# Substitutions in a nanobody directed at a phage tail protein

The nanobody covered a mixed surface on a phage tail protein from Eubacteriales, comprising several strand segments, the side of a helix and the adjoining loops. All structures and outcomes described here were predicted by computation, and none was checked by experiment.

Target sequence, possibly a single domain: MNKDKMILKDNTTIELEAGASLSNIQVAAADRAGMVAIWKKMTADNLSSVQIQTGAGLTVGTYTDLVLVSETSAVSSDGSVLTSYRFREKTDEEKRLDALEEGQEVLNGAVDDLGKATSDLADQIGGEQ

Starting nanobody: QVQLQESGGGLVQAGGSLRLSCAASGRTFSRLTIGWFRQAPGKEREFVTAINGSGDSTNYADSVKGRFTISRDNAKNTAYLQMNSLKPEDTAVYYCAGAAFLSNIREEDVVYWGQGTQVTVSS

The predicted pose of the binder on its target:
């Protein structure tokens, strides 16, 4: 009787109509305004830490850095909206690319600092001549 | 679109009780999380309590826990706030609120607001 729950990083707790698979997370809303409110919570930051719990409160899934792949909503005659979300975890390749980009930003900063130091030295030498 | 209307506010002496009602339009009431917020004079609107669509999960602000009880009757499209052991600091405009999710319901997360009903607790 108790529904499973999806808990986002900001502790937003969303009741699930279906949650057995990340590829088919189903959420019901009272109307389109409710659906939009839920959709607004599906940000990269909120998806960086996600728990799936049973209705009894047992954690059955813990994920970091979920990626929202797709969303499909169906509106019923009573105005309610059922949205199916497809999520996936980041691949090992995506994690490696993120790490490389972070490291490259550090290196670019160091190169910029060295460039400024080299330019300052060049100016000092040129001014003696 | 869902519309909410409160009733049951009024003047009550400290230690007394009131029951607020929140009636919803439409046929999707059971899909809404219903909450109550309140705004005292000169203060920001604050969370009081919420109940999920099926009524099996509730949440209370520490300041009202043990004194207030939220409930709902989905057949009547109505939620209730039973307020017992009222104190002068409970004086506020009480707003019924509808949201698409339970916990961590902040003012900006509310989708549907009622018009508010005044509760005044005299000492």
């Amino acid at each position: 009787m108790n529904k499973d729950k999806m808990i986002l990083k900001d502790n937003t707790t969303i009741e699930l109509e279906a949650g057995a698979s990340l590829s088919n997370i189903q959420v019901a809303a009272a109307d389109r305004a409710g659906m939009v409110a839920i959709w607004k919570k599906m940000t990269a930051d909120n998806l960086s830490s996600v728990q799936i719990q049973t209705g009894a409160g047992l954690t059955v899934g813990t994920y970091t850095d979920l990626v929202l792949v797709s969303e499909t909503s169906a509106v019923s005659s009573d105005g309610s909206v059922l949205t199916s979300y497809r999520f996936r975890e980041k691949t090992d390749e995506e994690k490696r690319l993120d790490a490389l980009e972070e490291g490259q930003e550090v290196l670019n900063g160091a190169v910029d600092d060295l460039g400024k130091a080299t330019s300052d030295l060049a100016d000092q030498i040129g001014g003696e001549q | 679109q869902v519309q909410l209307q409160e009733s049951g506010g009024g003047l009550v002496q400290a230690g007394g009780s009131l029951r607020l009602s929140c009636a919803a339009s439409g046929r999707t009431f059971s899909r809404l999380t219903i909450g109550w917020f309140r705004q005292a004079p000169g203060k920001e609107r604050e969370f009081v309590t919420a109940i999920n669509g099926s009524g099996d999960s509730t949440n209370y602000a520490d300041s009202v826990k043990g004194r207030f009880t939220i409930s709902r009757d989905n057949a009547k499209n109505t939620a209730y706030l039973q307020m017992n052991s009222l104190k002068p600091e409970d004086t506020a405009v009480y707003y019924c609120a509808g949201a698409a999710f339970l916990s961590n319901i902040r003012e900006e997360d509310v989708v549907y607001w009622g018009q508010g009903t005044q509760v005044t607790v005299s000492s």

Residues were numbered sequentially along each chain, without an antibody numbering scheme. Each design made one substitution in the running best, initially the starting nanobody, and was compared with it.

## Aspartate in place of Ser57

Ser57, in the nanobody's second binding loop (CDR2), had no consistent target partner. With aspartate there, the ranking was essentially unchanged. The new carboxylate formed a salt bridge with target Lys5 but lay near target Glu15, so attraction and repulsion may have cancelled.

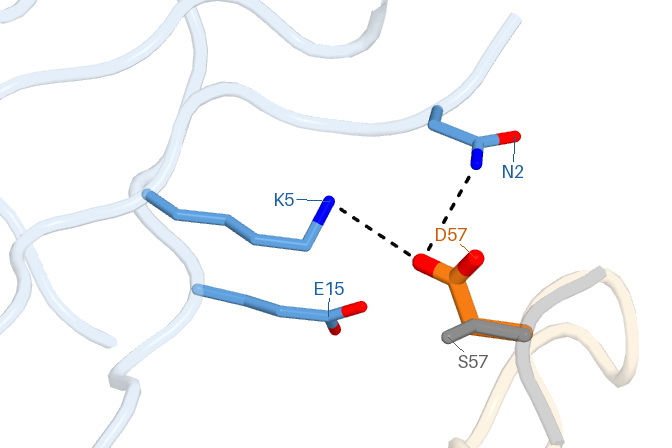
Aspartate (orange) in place of Ser57 (gray), with target Asn2, Lys5 and Glu15 (blue). The close-ups each come from a single predicted structure, whose polar contacts are dashed; some don't hold up in repeat predictions, and the text doesn't count them.

## Asparagine in place of Ser103

Ser103 of CDR3 hydrogen-bonded to the backbone of target Asn11 and Thr13, and to the latter's side chain. Asparagine ranked about equally. It kept the backbone bonds and rested against Thr13. Nanobody Phe101 and Leu102 gained packing while neighboring Asn104 lost its bond to target Asp10, suggesting an even trade.

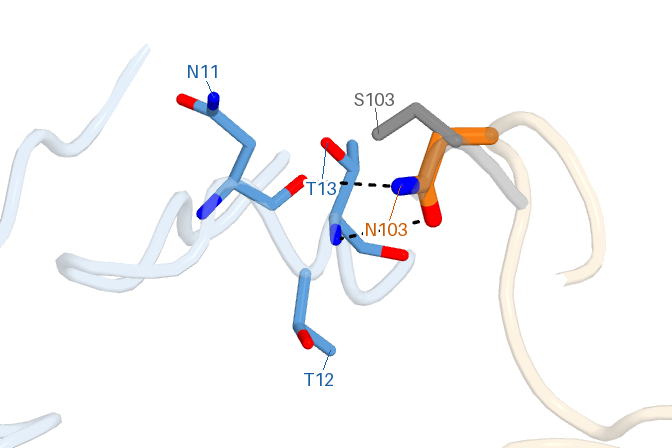
Asparagine in place of Ser103, with target Asn11, Thr12 and Thr13.

## Lysine in place of Val111

Val111 of CDR3 lay against Ala33 in the target helix. Substituting lysine was expected to hurt greatly, and the nanobody could no longer be placed reliably. A long, charged side chain probably suited this small nonpolar patch poorly.

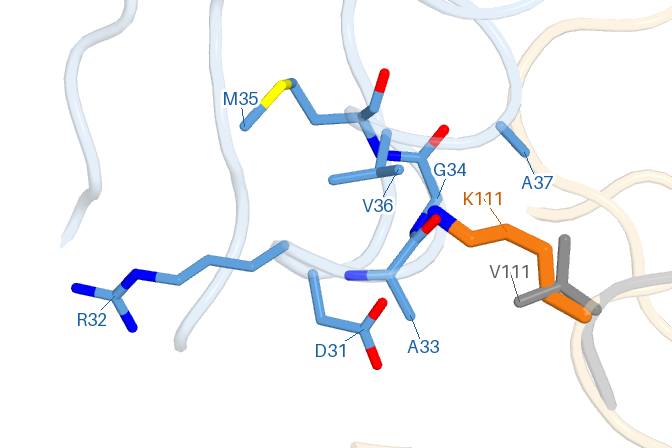
Lysine in place of Val111, overlaid on the earlier pose, with target Asp31 through Ala37.

## Serine in place of Asp109

Asp109 of CDR3 formed a salt bridge with target Lys41. The serine design ranked worse. Its short, neutral side chain found no lasting partner, suggesting that the charge pair had been useful.

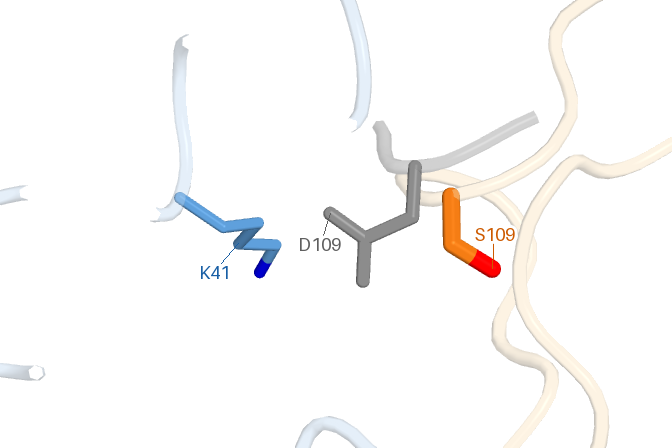
Serine in place of Asp109, with target Lys41.

## Glycine in place of Asp109

Glycine removed the nanobody side chain paired with target Lys41 altogether. This too ranked worse, and the arrangement of the complex was uncertain. Loss of the negative charge was the simplest explanation for both results.

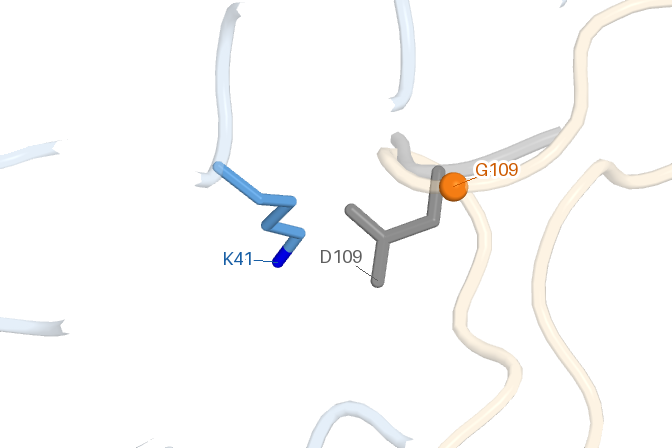
Glycine in place of Asp109, with target Lys41.

## Arginine in place of Tyr112

Tyr112 of CDR3 touched target Asp31 and Ala33, and hydrogen-bonded to Asp31 and the backbone of target Gly34. Arginine ranked better and entered the running best. It exchanged those contacts for a salt bridge with Asp31, whose carboxylate apparently favored a positive partner.

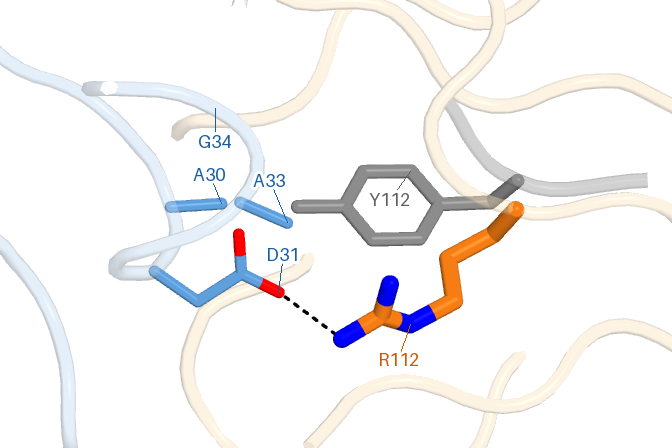
Arginine in place of Tyr112, with target Ala30, Asp31, Ala33 and Gly34.

## Glycine in place of Asp56

Asp56 of CDR2 touched target Asn2 and sat near the like charge of target Glu15. Glycine was expected to hurt. It made no persistent contact, and nanobody Asn104 traded a bond to target Asp10 for packing against target Asn11. Lost contacts or added flexibility may have outweighed any relief of repulsion.

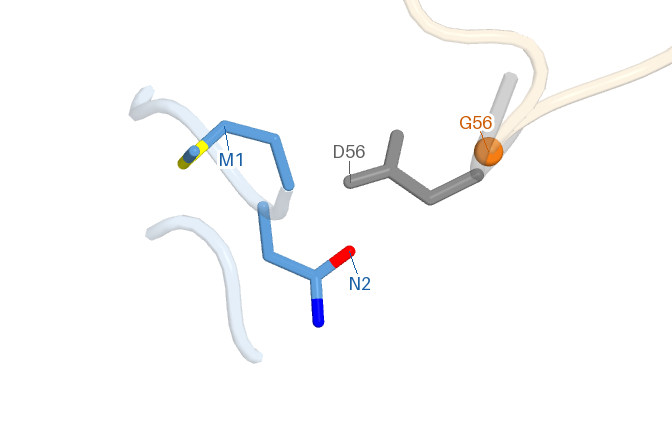
Glycine in place of Asp56, with target Met1 and Asn2.

## Serine in place of Asn104

Asn104 of CDR3 hydrogen-bonded to the backbone and side chain of target Asp10. With serine, the design ranked worse. Those bonds disappeared, probably because serine was too short, and a new contact between nanobody Phe101 and target Ala37 seemed not to compensate.

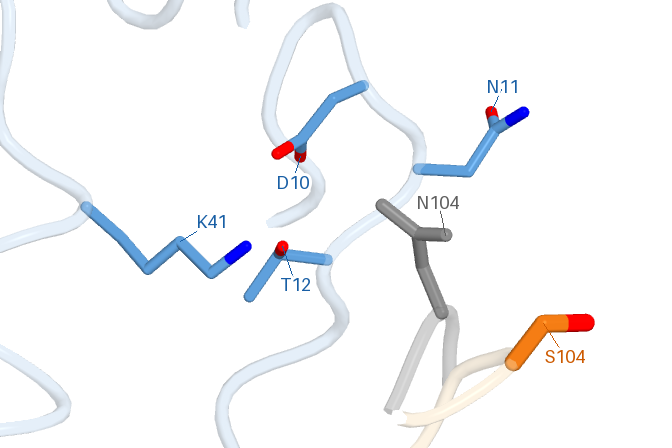
Serine in place of Asn104, with target Asp10, Asn11, Thr12 and Lys41.

## Tryptophan in place of Leu102

Leu102 of CDR3 made a backbone-to-backbone hydrogen bond with target Thr13. Tryptophan left the ranking much as it was. It spread over target Lys5, Thr13 and Glu15, but the backbone bond was lost, as was a bond from nanobody Asn104 to target Asp10. These changes plausibly offset each other.

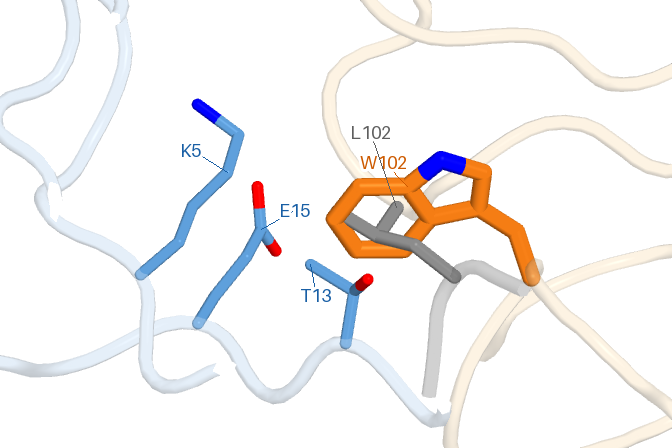
Tryptophan in place of Leu102, with target Lys5, Thr13 and Glu15.

## Arginine in place of Thr28

Thr28 of CDR1 nestled against target Ala30, Asp78 and Ser80, hydrogen-bonding to the Ala30 backbone. The arginine substitution was expected to hurt. The packing survived but the bond did not, pointing to a role for threonine's hydroxyl.

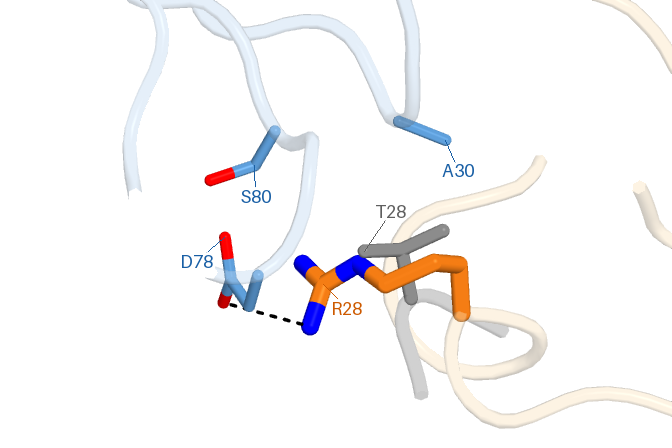
Arginine in place of Thr28, with target Ala30, Asp78 and Ser80.

## Tyrosine in place of Arg31

In the running best, Arg31 of CDR1 touched only target Ala30. Tyrosine was expected to help and was carried forward. It covered target Ala28, Ala29, Ala30 and Ser80, small residues that likely accommodated a flat ring well. Nanobody Gly53 and Ser54 also gained hydrogen bonds to target Glu15, although nanobody Ser103 and Asn104 lost bonds, so the benefit may not have been purely local.

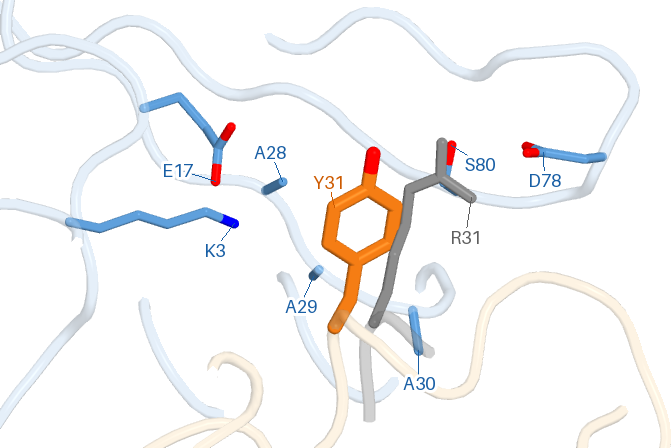
Tyrosine in place of Arg31, with target residues including Ala28, Ala29, Ala30 and Ser80.

## Phenylalanine in place of Val111

Nanobody Val111 still rested on target Ala33. Phenylalanine made little difference to the ranking and was not retained. It reached target Gly34 as well, and nanobody Asp109 regained its lapsed salt bridge with target Lys41. Since bulk was tolerated, charge was the likelier problem with lysine.

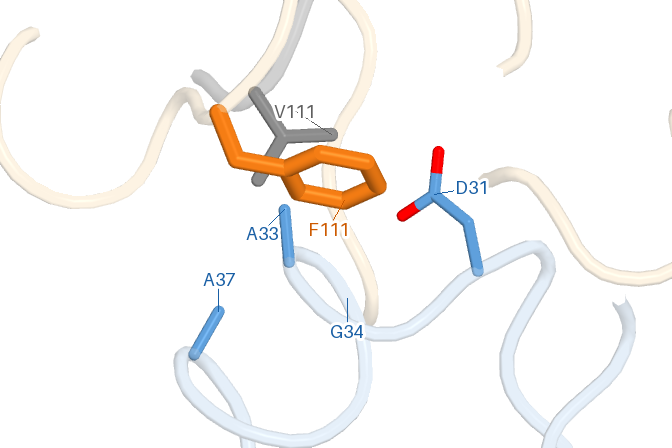
Phenylalanine in place of Val111, with target Asp31, Ala33, Gly34 and Ala37.

## Phenylalanine in place of Leu102

Nanobody Leu102 still met target Thr13 through its backbone alone. The phenylalanine design ranked better, becoming the running best. It added packing against Thr13 while keeping the backbone bond. Unlike tryptophan, the smaller ring apparently fitted without disturbing that pairing.

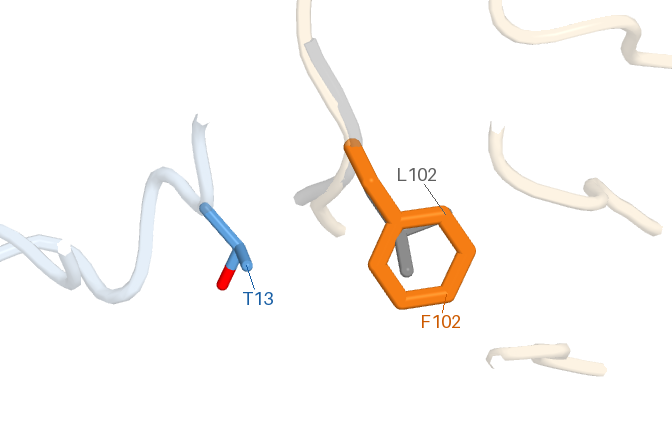
Phenylalanine in place of Leu102, with target Thr13.

## Asparagine in place of Arg112

Nanobody Arg112 held the salt bridge to target Asp31. Asparagine ranked far worse. It made no stable contact, and the nanobody shifted on the target. Lacking arginine's charge and the reach of either arginine or tyrosine, it probably left this end of CDR3 unanchored.

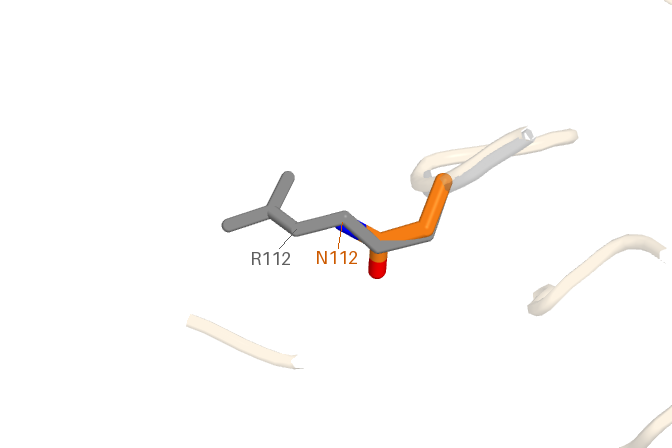
Asparagine in place of Arg112, with the previous nanobody overlaid on the new pose and no target residue near enough to draw.

## Leucine in place of Ile105

Ile105 of CDR3 had no sustained contact with the target. Leucine ranked better and was kept in the running best. It had no such contact either, so the interface did not explain the gain.

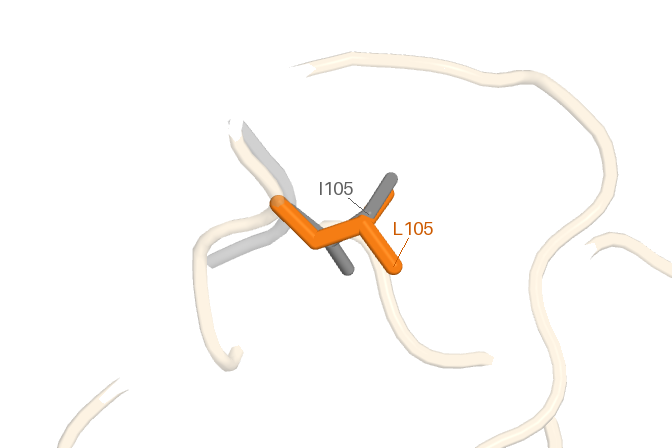
Leucine in place of Ile105, with no target residue near enough to draw.

## Histidine in place of Asn52

Asn52 of CDR2 lay against target Glu15. Histidine was expected to hurt severely. It touched target Lys5, Thr13 and Glu15, but nanobody Gly53 lost its backbone bond to Glu15. The larger ring may have crowded a closely fitted polar site.

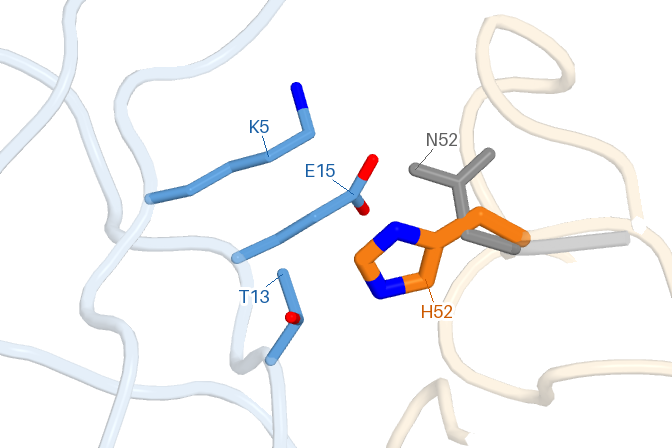
Histidine in place of Asn52, with target Lys5, Thr13 and Glu15.

## Threonine in place of Ser54

Ser54 of CDR2 hydrogen-bonded to target Glu15 through its backbone and hydroxyl. Threonine ranked about the same, so serine stayed. The bonds persisted, presumably because both residues carry a hydroxyl, and extra packing against target Lys3 brought no evident benefit.

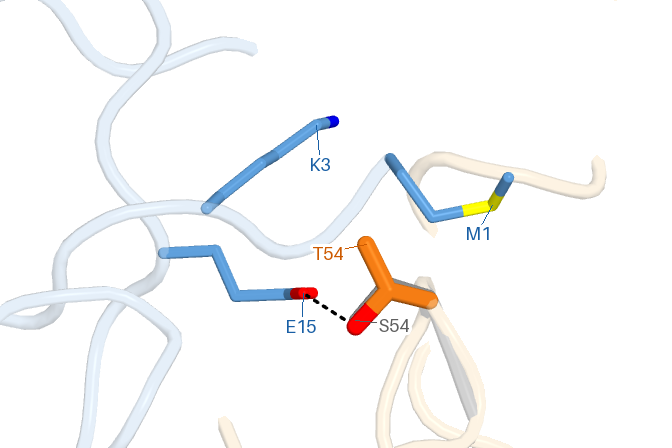
Threonine in place of Ser54, with target Met1, Lys3 and Glu15.

## The overall best design

The best design ranked far better than the start. It combined tyrosine in place of Arg31, phenylalanine in place of Leu102, leucine in place of Ile105 and arginine in place of Tyr112.

Final sequence: QVQLQESGGGLVQAGGSLRLSCAASGRTFSYLTIGWFRQAPGKEREFVTAINGSGDSTNYADSVKGRFTISRDNAKNTAYLQMNSLKPEDTAVYYCAGAAFFSNLREEDVVRWGQGTQVTVSS

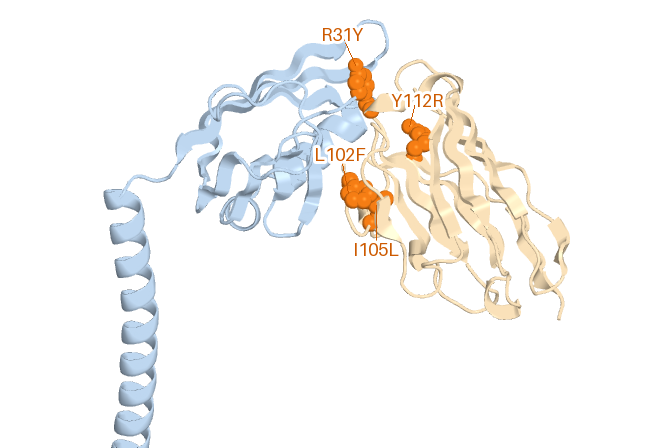
The final complex, with the target pale blue, the nanobody pale orange and the substituted side chains as orange spheres.

## What the predictions favored

The predictions favored aromatic packing that fitted the local surface: nanobody Tyr31 over target Ala28 to Ala30, and nanobody Phe102 on target Thr13 with its backbone bond intact. Nanobody Ala100, Phe101 and Val111 supplied nonpolar contact with the target helix. Compact residues suited the polar sites, with nanobody Thr28 at target Ala30, and nanobody Asn52, Gly53 and Ser54 around target Glu15.

Complementary charges were also preferred, namely aspartate at nanobody position 109 for target Lys41 and arginine at 112 for target Asp31. Nanobody Asp56, which ultimately paired with target Lys5, was worth keeping, as was nanobody Asn104. Neither Arg112 nor Asn104 showed a steady contact in the final model, so their support came from earlier comparisons, and the preference for leucine at 105 remained unexplained.

The substitutions most to avoid in the nanobody were lysine at 111, asparagine at 112 and histidine at 52, followed by arginine at 28 and shorter side chains at 56, 104 and 109. Touching more of this target was not sufficient in itself, particularly when it cost a backbone hydrogen bond at the substituted site.